A glutamate exposed on a helix is the landmark of this site on a proteinase inhibitor from a flowering plant. The binder is an antibody Fv, with residues numbered sequentially along each chain. All structures here are computed, and every verdict on binding comes from a prediction about the interface, with nothing measured.

Target: MALINCAGKASWPELLGVQGEVAEATVERENTGVGAVIVLEGSIVDAQFRCDRVRIWVDESGIVTRVPQIG

Starting design: VH: EVQLVESGGGLVKPGGSLKLSCAASGFTFSDYNMSWVRQTPEKRLEWVAMIRRDGSRQYYPDSVKGRFTISRDNAKNTLYLQMSSLRSEDTAMYYCARLSKDAVLDYWGQGTLVTVSA VL: DIQMTQSPASQSASLGESVTITCLASQTINDYLAWYQQKPGKSPQLLIYAADNLADGVPSRFSGSGSGTKFSFKISSLQAEDFVSYYCQQYKRFPFTFGGGTKLEIK

Folding the sequences together gives this model.
């Protein structure tokens, strides 16, 4: 099985508990090869892995609830 | 040059309503999240509302939640704040402000004064 | 909510001196801290973001430092136009919150 090697920073544990808009800005600044997508907890998303995307999961108050990472 | 011009402030009685507008120019308005921030007579700055660039989400502090509504019309390059159930503690200078790509308030308008008094 | 405690509330200084203003956050805000200048009768203007980054066009005599819960703002070689008010603001999470402000007065 091939390991998927994505370029650049792949995970942002430091953004847990940060507002989603700051997290979006930080992710895109620190890895220019990804687009951040804010997703409300409970949303149904596809299972596709992508090297050019970071899902930023937020609660109803807009606070990041999962560690943002490439996928 | 970035310009933000607020209007619609005035004197209103407690329990009343008022709608503020902010006309934006000098930048692509639809690319930026926008905010309202107020400054009380005691010179304290208080964040009032934020809206995402596409209008999809709005955020409020508990002090105004349920009484204030932020909205935007990207076709008209205009930000709004609908205020209702106004109280004396809502008396302040209301500023329109843009959030930069780094999520910081990088440009502020000149403000519009709202006075809530019997 | 994250409280921002700014000190001092006022400060006197002479032209050419240096001053330091402090903000304390009630919990870590990493480096998501901004500093604003407000001249009388005008709106606030961004000076520093991310604790230590100067905004475009801001003179190099302004600087910021700190991370976590303690942040400092320094003005070196004070000029006449610097004797105005300054505010810190955290933007790590909603609600955004500001320090109480520091009014800088000329001796």
């Amino acid at each position: 099985m091939a390991l998927i090697n994505c370029a650049g920073k792949a995970s942002w544990p430091e953004l847990l508990g940060v507002q989603g808009e700051v997290a979006e800005a930080t992710v895109e600044r620190e890895n220019t090869g990804v687009g951040a997508v804010i997703v409300l907890e409970g949303s149904i998303v596809d299972a596709q892995f992508r090297c050019d995307r970071v899902r930023i999961w937020v609660d109803e108050s807009g606070i990041v609830t999962r560690v943002p990472q490439i996928g | 040059e970035v310009q933000l011009v607020e209007s619609g402030g005035g004197l209103v009685k407690p329990g009343g309503s008022l709608k503020l507008s902010c006309a934006a120019s000098g930048f692509t308005f639809s690319d930026y999240n926008m905010s309202w921030v107020r400054q009380t007579p005691e010179k304290r700055l208080e964040w009032v509302a934020m809206i995402r660039r596409d209008g999809s989400r709005q955020y409020y502090p508990d002090s105004v939640k349920g009484r204030f509504t932020i909205s935007r019309d990207n076709a008209k390059n205009t930000l709004y704040l609908q205020m209702s159930s106004l109280r004396s503690e809502d008396t302040a200078m209301y500023y329109c402000a843009r959030l930069s790509k780094d999520a910081v308030l990088d440009y502020w308008g000149q403000g519009t004064l709202v006075t809530v008094s019997a | 909510d994250i409280q921002m405690t700014q000190s001092p509330a006022s400060q006197s200084a002479s032209l050419g001196e240096s001053v330091t203003i402090t903000c304390l956050a009630s919990q870590t805000i990493n480096d998501y801290l901004a500093w604003y200048q407000q001249k009388p009768g005008k709106s606030p203007q961004l000076l520093i973001y991310a604790a230590d980054n100067l905004a475009d066009g801001v003179p190099s005599r302004f600087s910021g430092s700190g991370s976590g819960t303690k942040f400092s703002f320094k003005i070196s070689s004070l000029q006449a136009e610097d004797f105005v008010s300054y505010y810190c603001q955290q933007y790590k999470r909603f609600p955004f919150t500001f320090g109480g402000g520091t009014k800088l007065e000329i001796k």

That glutamate is target Glu21, and heavy Met50, Arg52 and Tyr59 initially gather around it. Heavy-chain residues also form salt bridges with target Glu24 and Arg29, while the light chain covers target Val22 and the loop from Gly17 to Gln19. Each variant is built from, and compared with, the parent, meaning the best design so far.

## Variant 1: heavy 52

Q: What does heavy R52S do in CDR-H2?

A: The modelled interaction gets much weaker. Heavy Arg52 lies against target Glu21 and forms salt bridges with it and Glu24. Serine is short and uncharged, so it probably cannot replace those links, and the variant has no reliable pose. The parent stays.

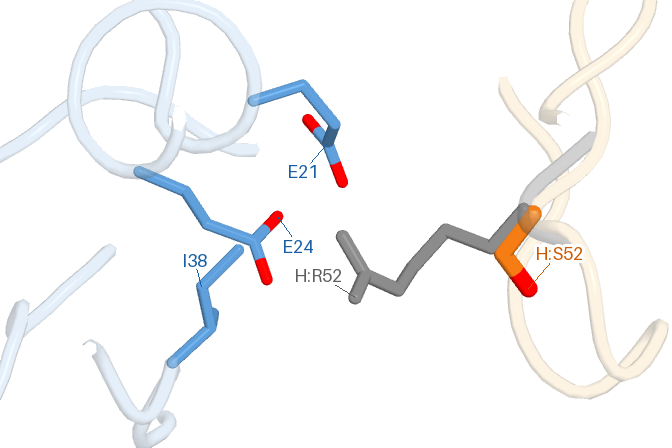
Heavy R52S overlaid on the parent's pose near target Glu21, Glu24 and Ile38, with the old side chain gray, the new one orange and target residues blue. The close-ups each come from a single predicted structure, whose polar contacts are dashed; some don't hold up in repeat predictions, and the text doesn't count them.

## Variant 2: light 30

Q: How does light N30Y fare in CDR-L1?

A: It comes out behind in the prediction and is dropped. Light Asn30 only grazes target Glu14. A bulky ring may fit poorly here, but the variant's placement is too uncertain to tell.

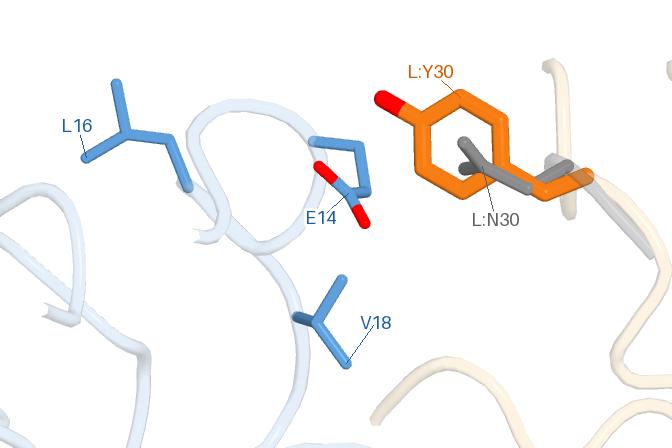
Light N30Y with target Glu14, Leu16 and Val18.

## Variant 3: heavy 103 and light 32

Q: What happens with heavy A103M in CDR-H3 and light Y32F in CDR-L1 together?

A: The pair is computed to be favorable and becomes the parent. Heavy Ala103 touches target Val22, whereas the longer methionine also reaches Glu21. Light Phe32 keeps the tyrosine's contact with target Val18 and Val22 but gives up its hydrogen bond to Thr26. Both mutations offer nonpolar surface to a valine patch, though this variant cannot divide the credit.

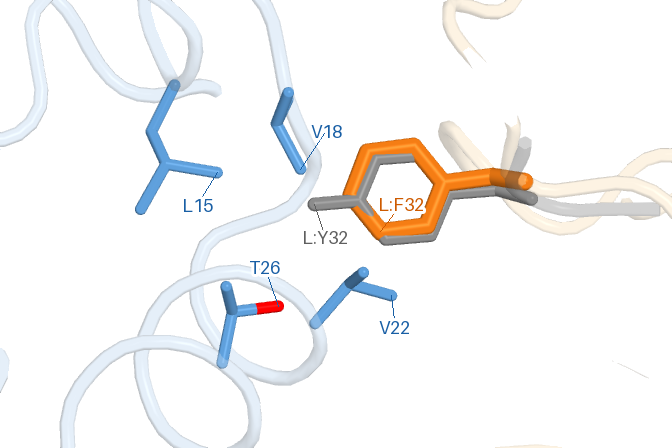
Light Y32F with target Leu15, Val18, Val22 and Thr26.

## Variant 4: heavy 33

Q: What is the effect of heavy N33H in CDR-H1?

A: The modelled interaction gets stronger, and the mutation is carried forward. Heavy Asn33 has no consistent partner, while histidine just brushes target Glu21 and heavy Met50 loses touch with that residue. The ring may fill the space beside the glutamate better, although so faint a contact explains little.

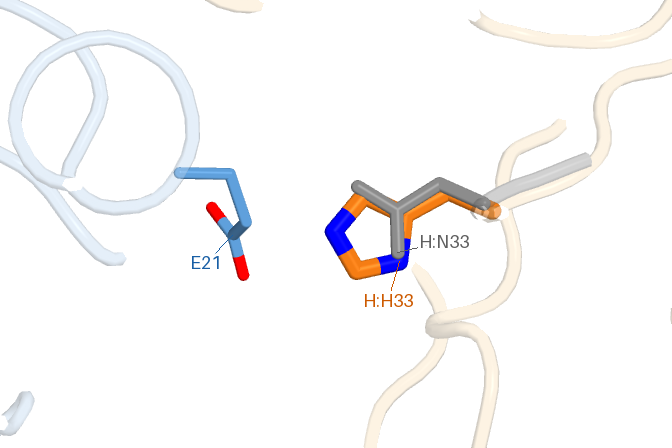
Heavy N33H with target Glu21.

## Variant 5: heavy 52

Q: How does heavy R52G compare with the parent?

A: It is predicted to be very harmful and is discarded. Glycine leaves no side chain to pair with target Glu21 and Glu24, and the model finds no dependable pose. As with serine, losing arginine's charge and reach is the likely cause.

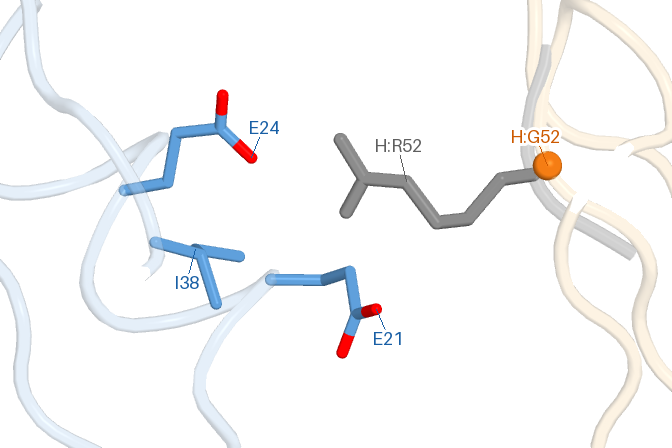
Heavy R52G overlaid on the parent's pose near target Glu21, Glu24 and Ile38.

## Variant 6: heavy 59 and light 30

Q: What comes of combining heavy Y59F in CDR-H2 with light N30R?

A: The pair is predicted to be harmless but no help, so the parent stays. Heavy Phe59 still rests against target Glu21 without tyrosine's hydrogen bond, and heavy Met50 regains contact there. Light Arg30 keeps the hydrogen bond that Asn30 makes to the target Glu14 backbone in this parent, and also leans on that residue. Either both mutations matter little or their effects cancel.

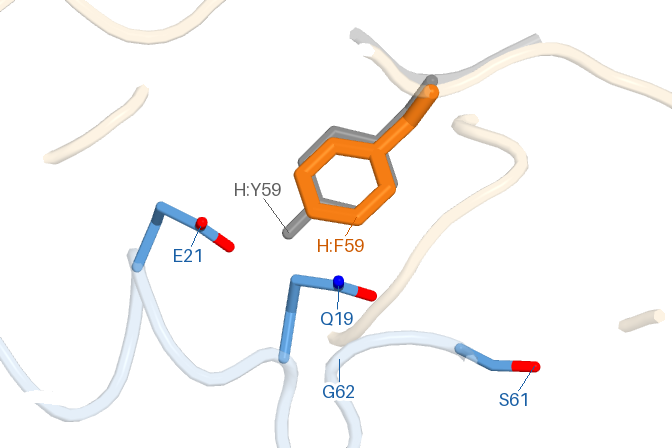
Heavy Y59F with target Gln19, Glu21, Ser61 and Gly62.

## Variant 7: light 32

Q: What if light F32Y restores the original tyrosine?

A: The modelled interaction gets weaker, so phenylalanine stays. Tyrosine recovers the hydrogen bond to target Thr26 and still meets Val18 and Val22, but loses the contact that light Phe32 now has with Leu15. Heavy Met50 again touches target Glu21. This reversal isolates light 32 and suggests that a fully nonpolar ring suits the patch better than one with a hydroxyl.

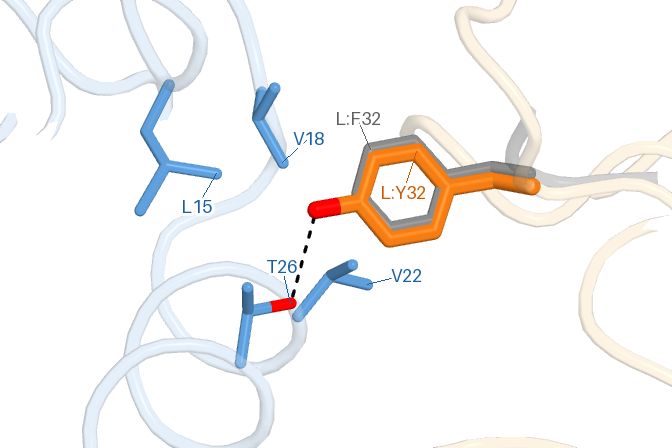
Light F32Y with target Leu15, Val18, Val22 and Thr26.

## Variant 8: heavy 57

Q: Where does heavy R57F, in CDR-H2, leave the design?

A: It comes out far behind in the prediction and is set aside. Heavy Arg57 donates a hydrogen bond to the backbone of target Glu60. Phenylalanine cannot do that, and it removes a positive charge from an acidic neighborhood. Either loss could matter, but there is no trustworthy pose to check.

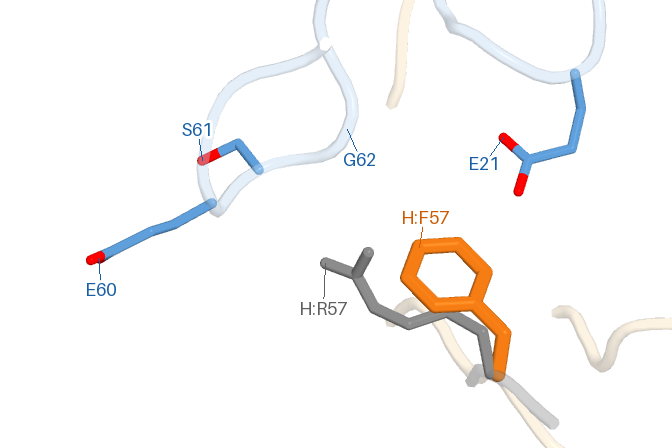
Heavy R57F overlaid on the parent's pose near target Glu21, Glu60, Ser61 and Gly62.

## Variant 9: heavy 52

Q: What does the prediction make of heavy R52N?

A: The mutation is computed to be unfavorable and is not kept. Asparagine makes no lasting contact in place of arginine's salt bridges. Heavy Arg57 leaves the target Glu60 backbone to pair with Glu21, which heavy Met50 also touches. This rearrangement may explain why the predicted loss is smaller than with serine or glycine.

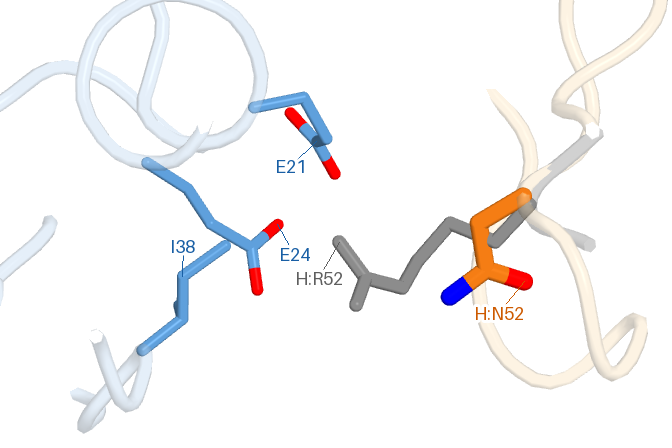
Heavy R52N with target Glu21, Glu24 and Ile38.

## Variant 10: light 30

Q: What does light N30R do alone?

A: The modelled interaction stays about level, and the parent is retained. Arginine lies against target Glu14, this time without asparagine's backbone hydrogen bond, and no salt bridge appears. Taken with variant 6, this suggests that heavy Y59F is also roughly neutral.

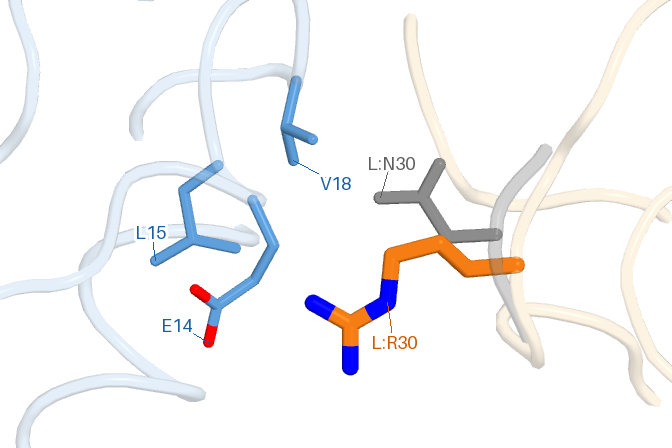
Light N30R with target Glu14, Leu15 and Val18.

## Variant 11: heavy 59

Q: How does the design respond to heavy Y59I?

A: The predicted interaction gets much weaker, so tyrosine stays. Isoleucine hardly reaches target Glu21, which tyrosine both covers and hydrogen-bonds. The pose shifts, heavy Arg52 no longer lies against target Glu21, and heavy Arg53 loses its salt bridge to Glu24. Since phenylalanine seems tolerated, the flat ring probably matters more than the hydroxyl.

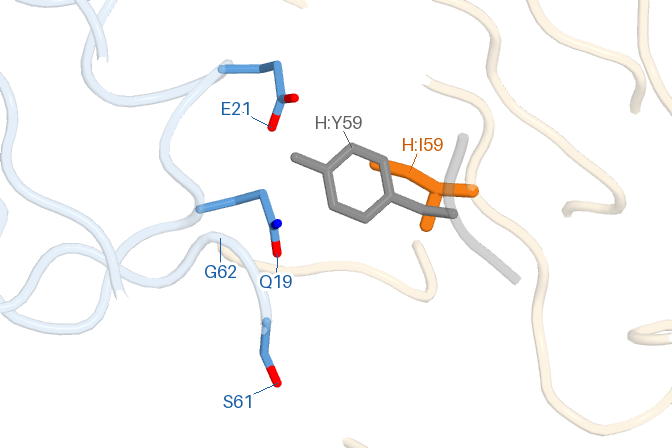
Heavy Y59I with target Gln19, Glu21, Ser61 and Gly62.

## Variant 12: heavy 53

Q: What follows from heavy R53K in CDR-H2?

A: It comes out ahead in the prediction and becomes the parent. Heavy Arg53 forms a salt bridge with target Glu24, whereas lysine keeps the charge but has no steady partner. The contacts do not explain the gain, though that salt bridge appears dispensable.

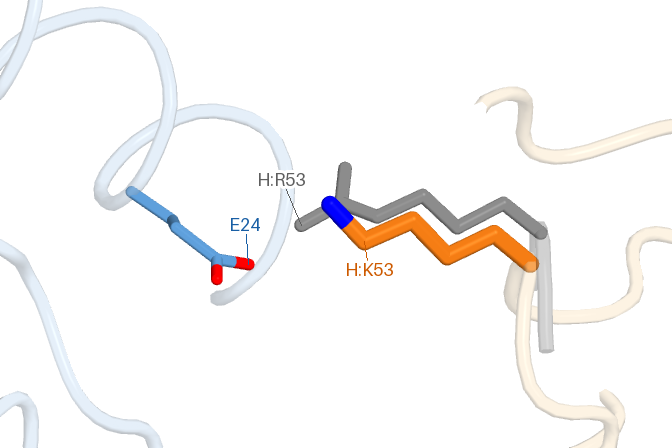
Heavy R53K with target Glu24.

## Variant 13: heavy 52 and light 30

Q: How do heavy R52H and light N30S fare together?

A: They are predicted to be harmful, and neither is kept. Heavy His52 touches and hydrogen-bonds target Glu21 but lacks arginine's salt bridges. Light Ser30 loses the hydrogen bond to the target Glu14 backbone, and heavy Arg57 lets go of Glu60. The earlier variants make heavy 52 the likelier cause, without proving it.

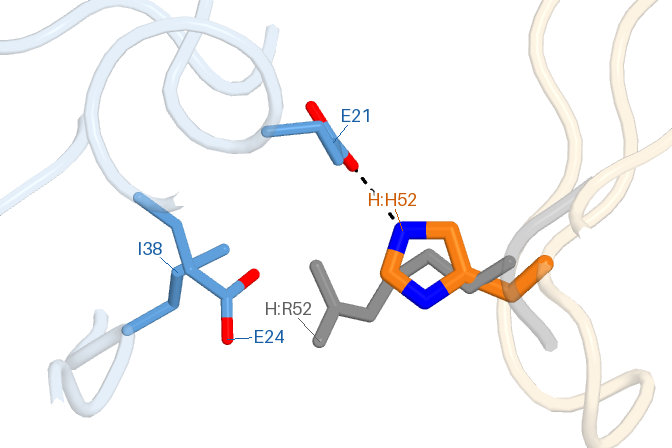
Heavy R52H with target Glu21, Glu24 and Ile38.

## Variant 14: heavy 103

Q: What is the result of heavy M103D?

A: It is computed to be strongly unfavorable, and methionine remains. Aspartate still meets target Val22 but loses methionine's contact with Glu21, which heavy Met50 touches again. A negative charge beside a valine and near a glutamate probably pays for both lost water and repulsion.

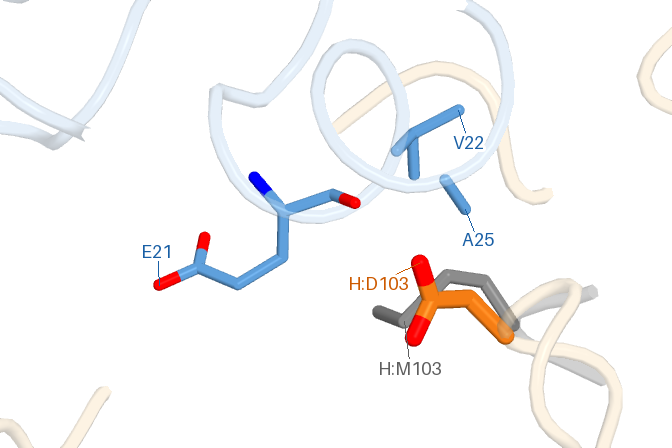
Heavy M103D with target Glu21, Val22 and Ala25.

## Variant 15: light 93

Q: What does light R93N do in CDR-L3?

A: The prediction is essentially unchanged, so the parent stays. Like arginine, asparagine hydrogen-bonds to the target Gly17 backbone and touches Ile63, and it adds a hydrogen bond to the Gln19 backbone. This position seems able to do without a charge when its backbone partner is satisfied.

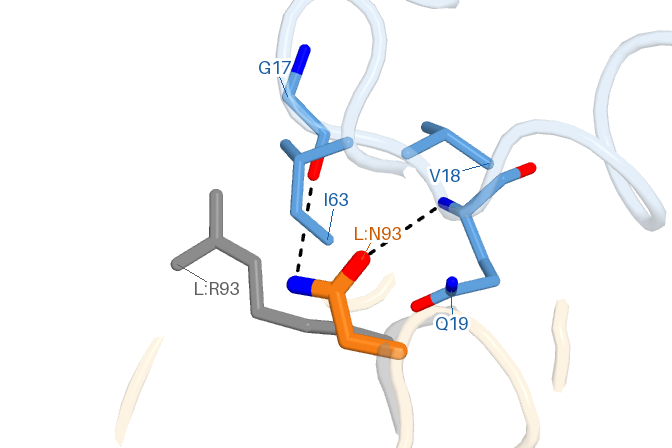
Light R93N with target Gly17, Val18, Gln19 and Ile63.

## Variant 16: light 92 and 93

Q: What about light K92T with light R93F, both in CDR-L3?

A: The modelled interaction gets far weaker, and both are dropped. Light Thr92 preserves lysine's contact with target Val18 and its main-chain hydrogen bond with Gln19. Light Phe93 rests on target Gly17 but loses the hydrogen bond there and the contact with Ile63. Hydrogen bonds from light Asn30 to target Glu14 and from the light Phe94 backbone to target Gln19 also vanish. This points toward light 93, though neither mutation is tested alone.

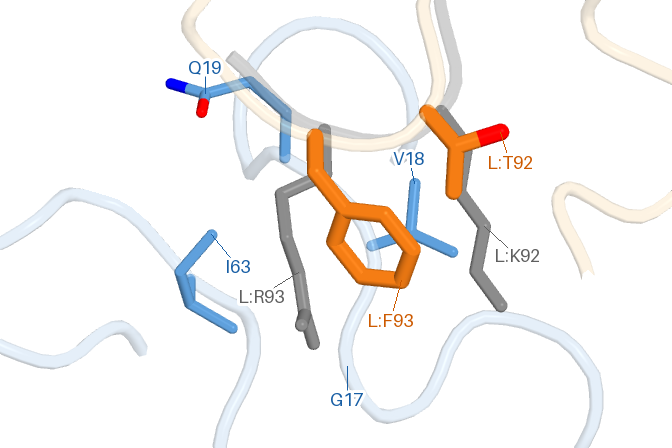
Light K92T and R93F with target Gly17, Val18, Gln19 and Ile63.

## Variant 17: light 91

Q: How does light Y91D, in CDR-L3, turn out?

A: The mutation is predicted to be harmful and is left out. Light Tyr91 sits against target Val22, which aspartate only skims. Trading a broad ring for a small charged group probably leaves this nonpolar spot poorly covered.

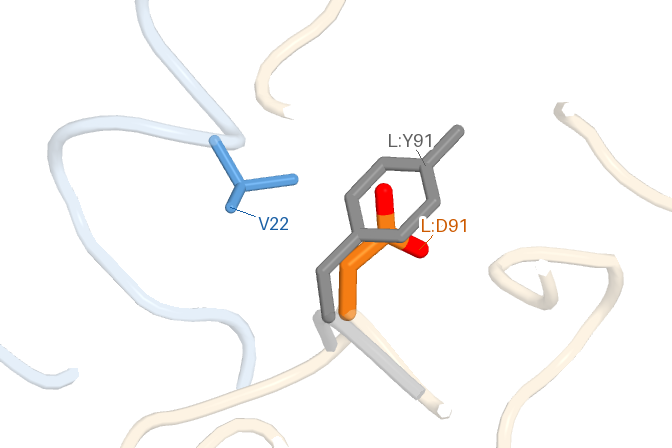
Light Y91D with target Val22.

## Variant 18: heavy 33 and 103

Q: What happens when heavy H33K accompanies heavy M103K?

A: The pair comes out far behind in the prediction, and the parent stands. In the parent, heavy His33 now lies against target Glu21, and heavy Met103 spans target Glu21 and Val22. Lysines might seem to suit a glutamate, yet no credible pose emerges. They may crowd positive charge near heavy Arg52 or spoil the nonpolar fit, and their effects cannot be separated.

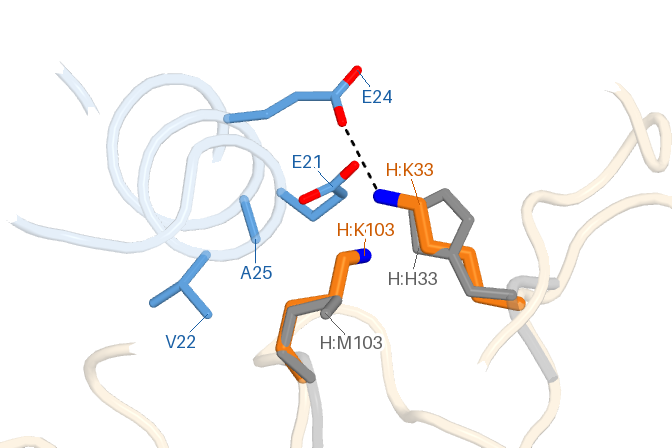
Heavy M103K and H33K with target Glu21, Val22, Glu24 and Ala25.

## What this target wants

The best design overall is variant 12, which carries heavy N33H, R53K and A103M and light Y32F. It comes out far ahead of the start in the prediction, with a confidently modelled interface.

Final design: VH: EVQLVESGGGLVKPGGSLKLSCAASGFTFSDYHMSWVRQTPEKRLEWVAMIRKDGSRQYYPDSVKGRFTISRDNAKNTLYLQMSSLRSEDTAMYYCARLSKDMVLDYWGQGTLVTVSA VL: DIQMTQSPASQSASLGESVTITCLASQTINDFLAWYQQKPGKSPQLLIYAADNLADGVPSRFSGSGSGTKFSFKISSLQAEDFVSYYCQQYKRFPFTFGGGTKLEIK

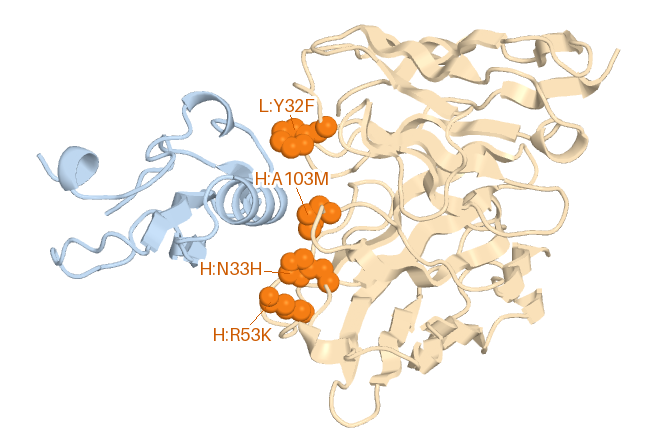
The whole final complex, with the target pale blue, the binder pale orange and side chains that differ from the start as orange spheres.

On the acidic side, the predictions favor arginine at heavy 52 to bridge target Glu21 and Glu24, with histidine at heavy 33 and an aromatic ring at heavy 59 flanking Glu21. They favor keeping heavy Arg57 by the target Glu60 backbone, and prefer lysine to arginine at heavy 53 for unclear reasons. Heavy Asp102 pairs with target Arg29 but is never varied.

Over target Leu15, Val18 and Val22, the predictions favor nonpolar cover from light Phe32, light Tyr91 and heavy Met103. Along the target's Gly17 to Gln19 loop, they favor preserving the backbone hydrogen bonds, with arginine or asparagine at light 93.

The changes they disfavor are shortening heavy 52, replacing the ring at heavy 59 with isoleucine, putting aspartate against target Val22, and installing lysines at heavy 33 and 103 together. Aromatic rings at heavy 57, at light 30, or at light 93 alongside K92T also fare poorly. An extra hydrogen bond or salt bridge is no guarantee of a better prediction here, so each needs weighing against the fit around it.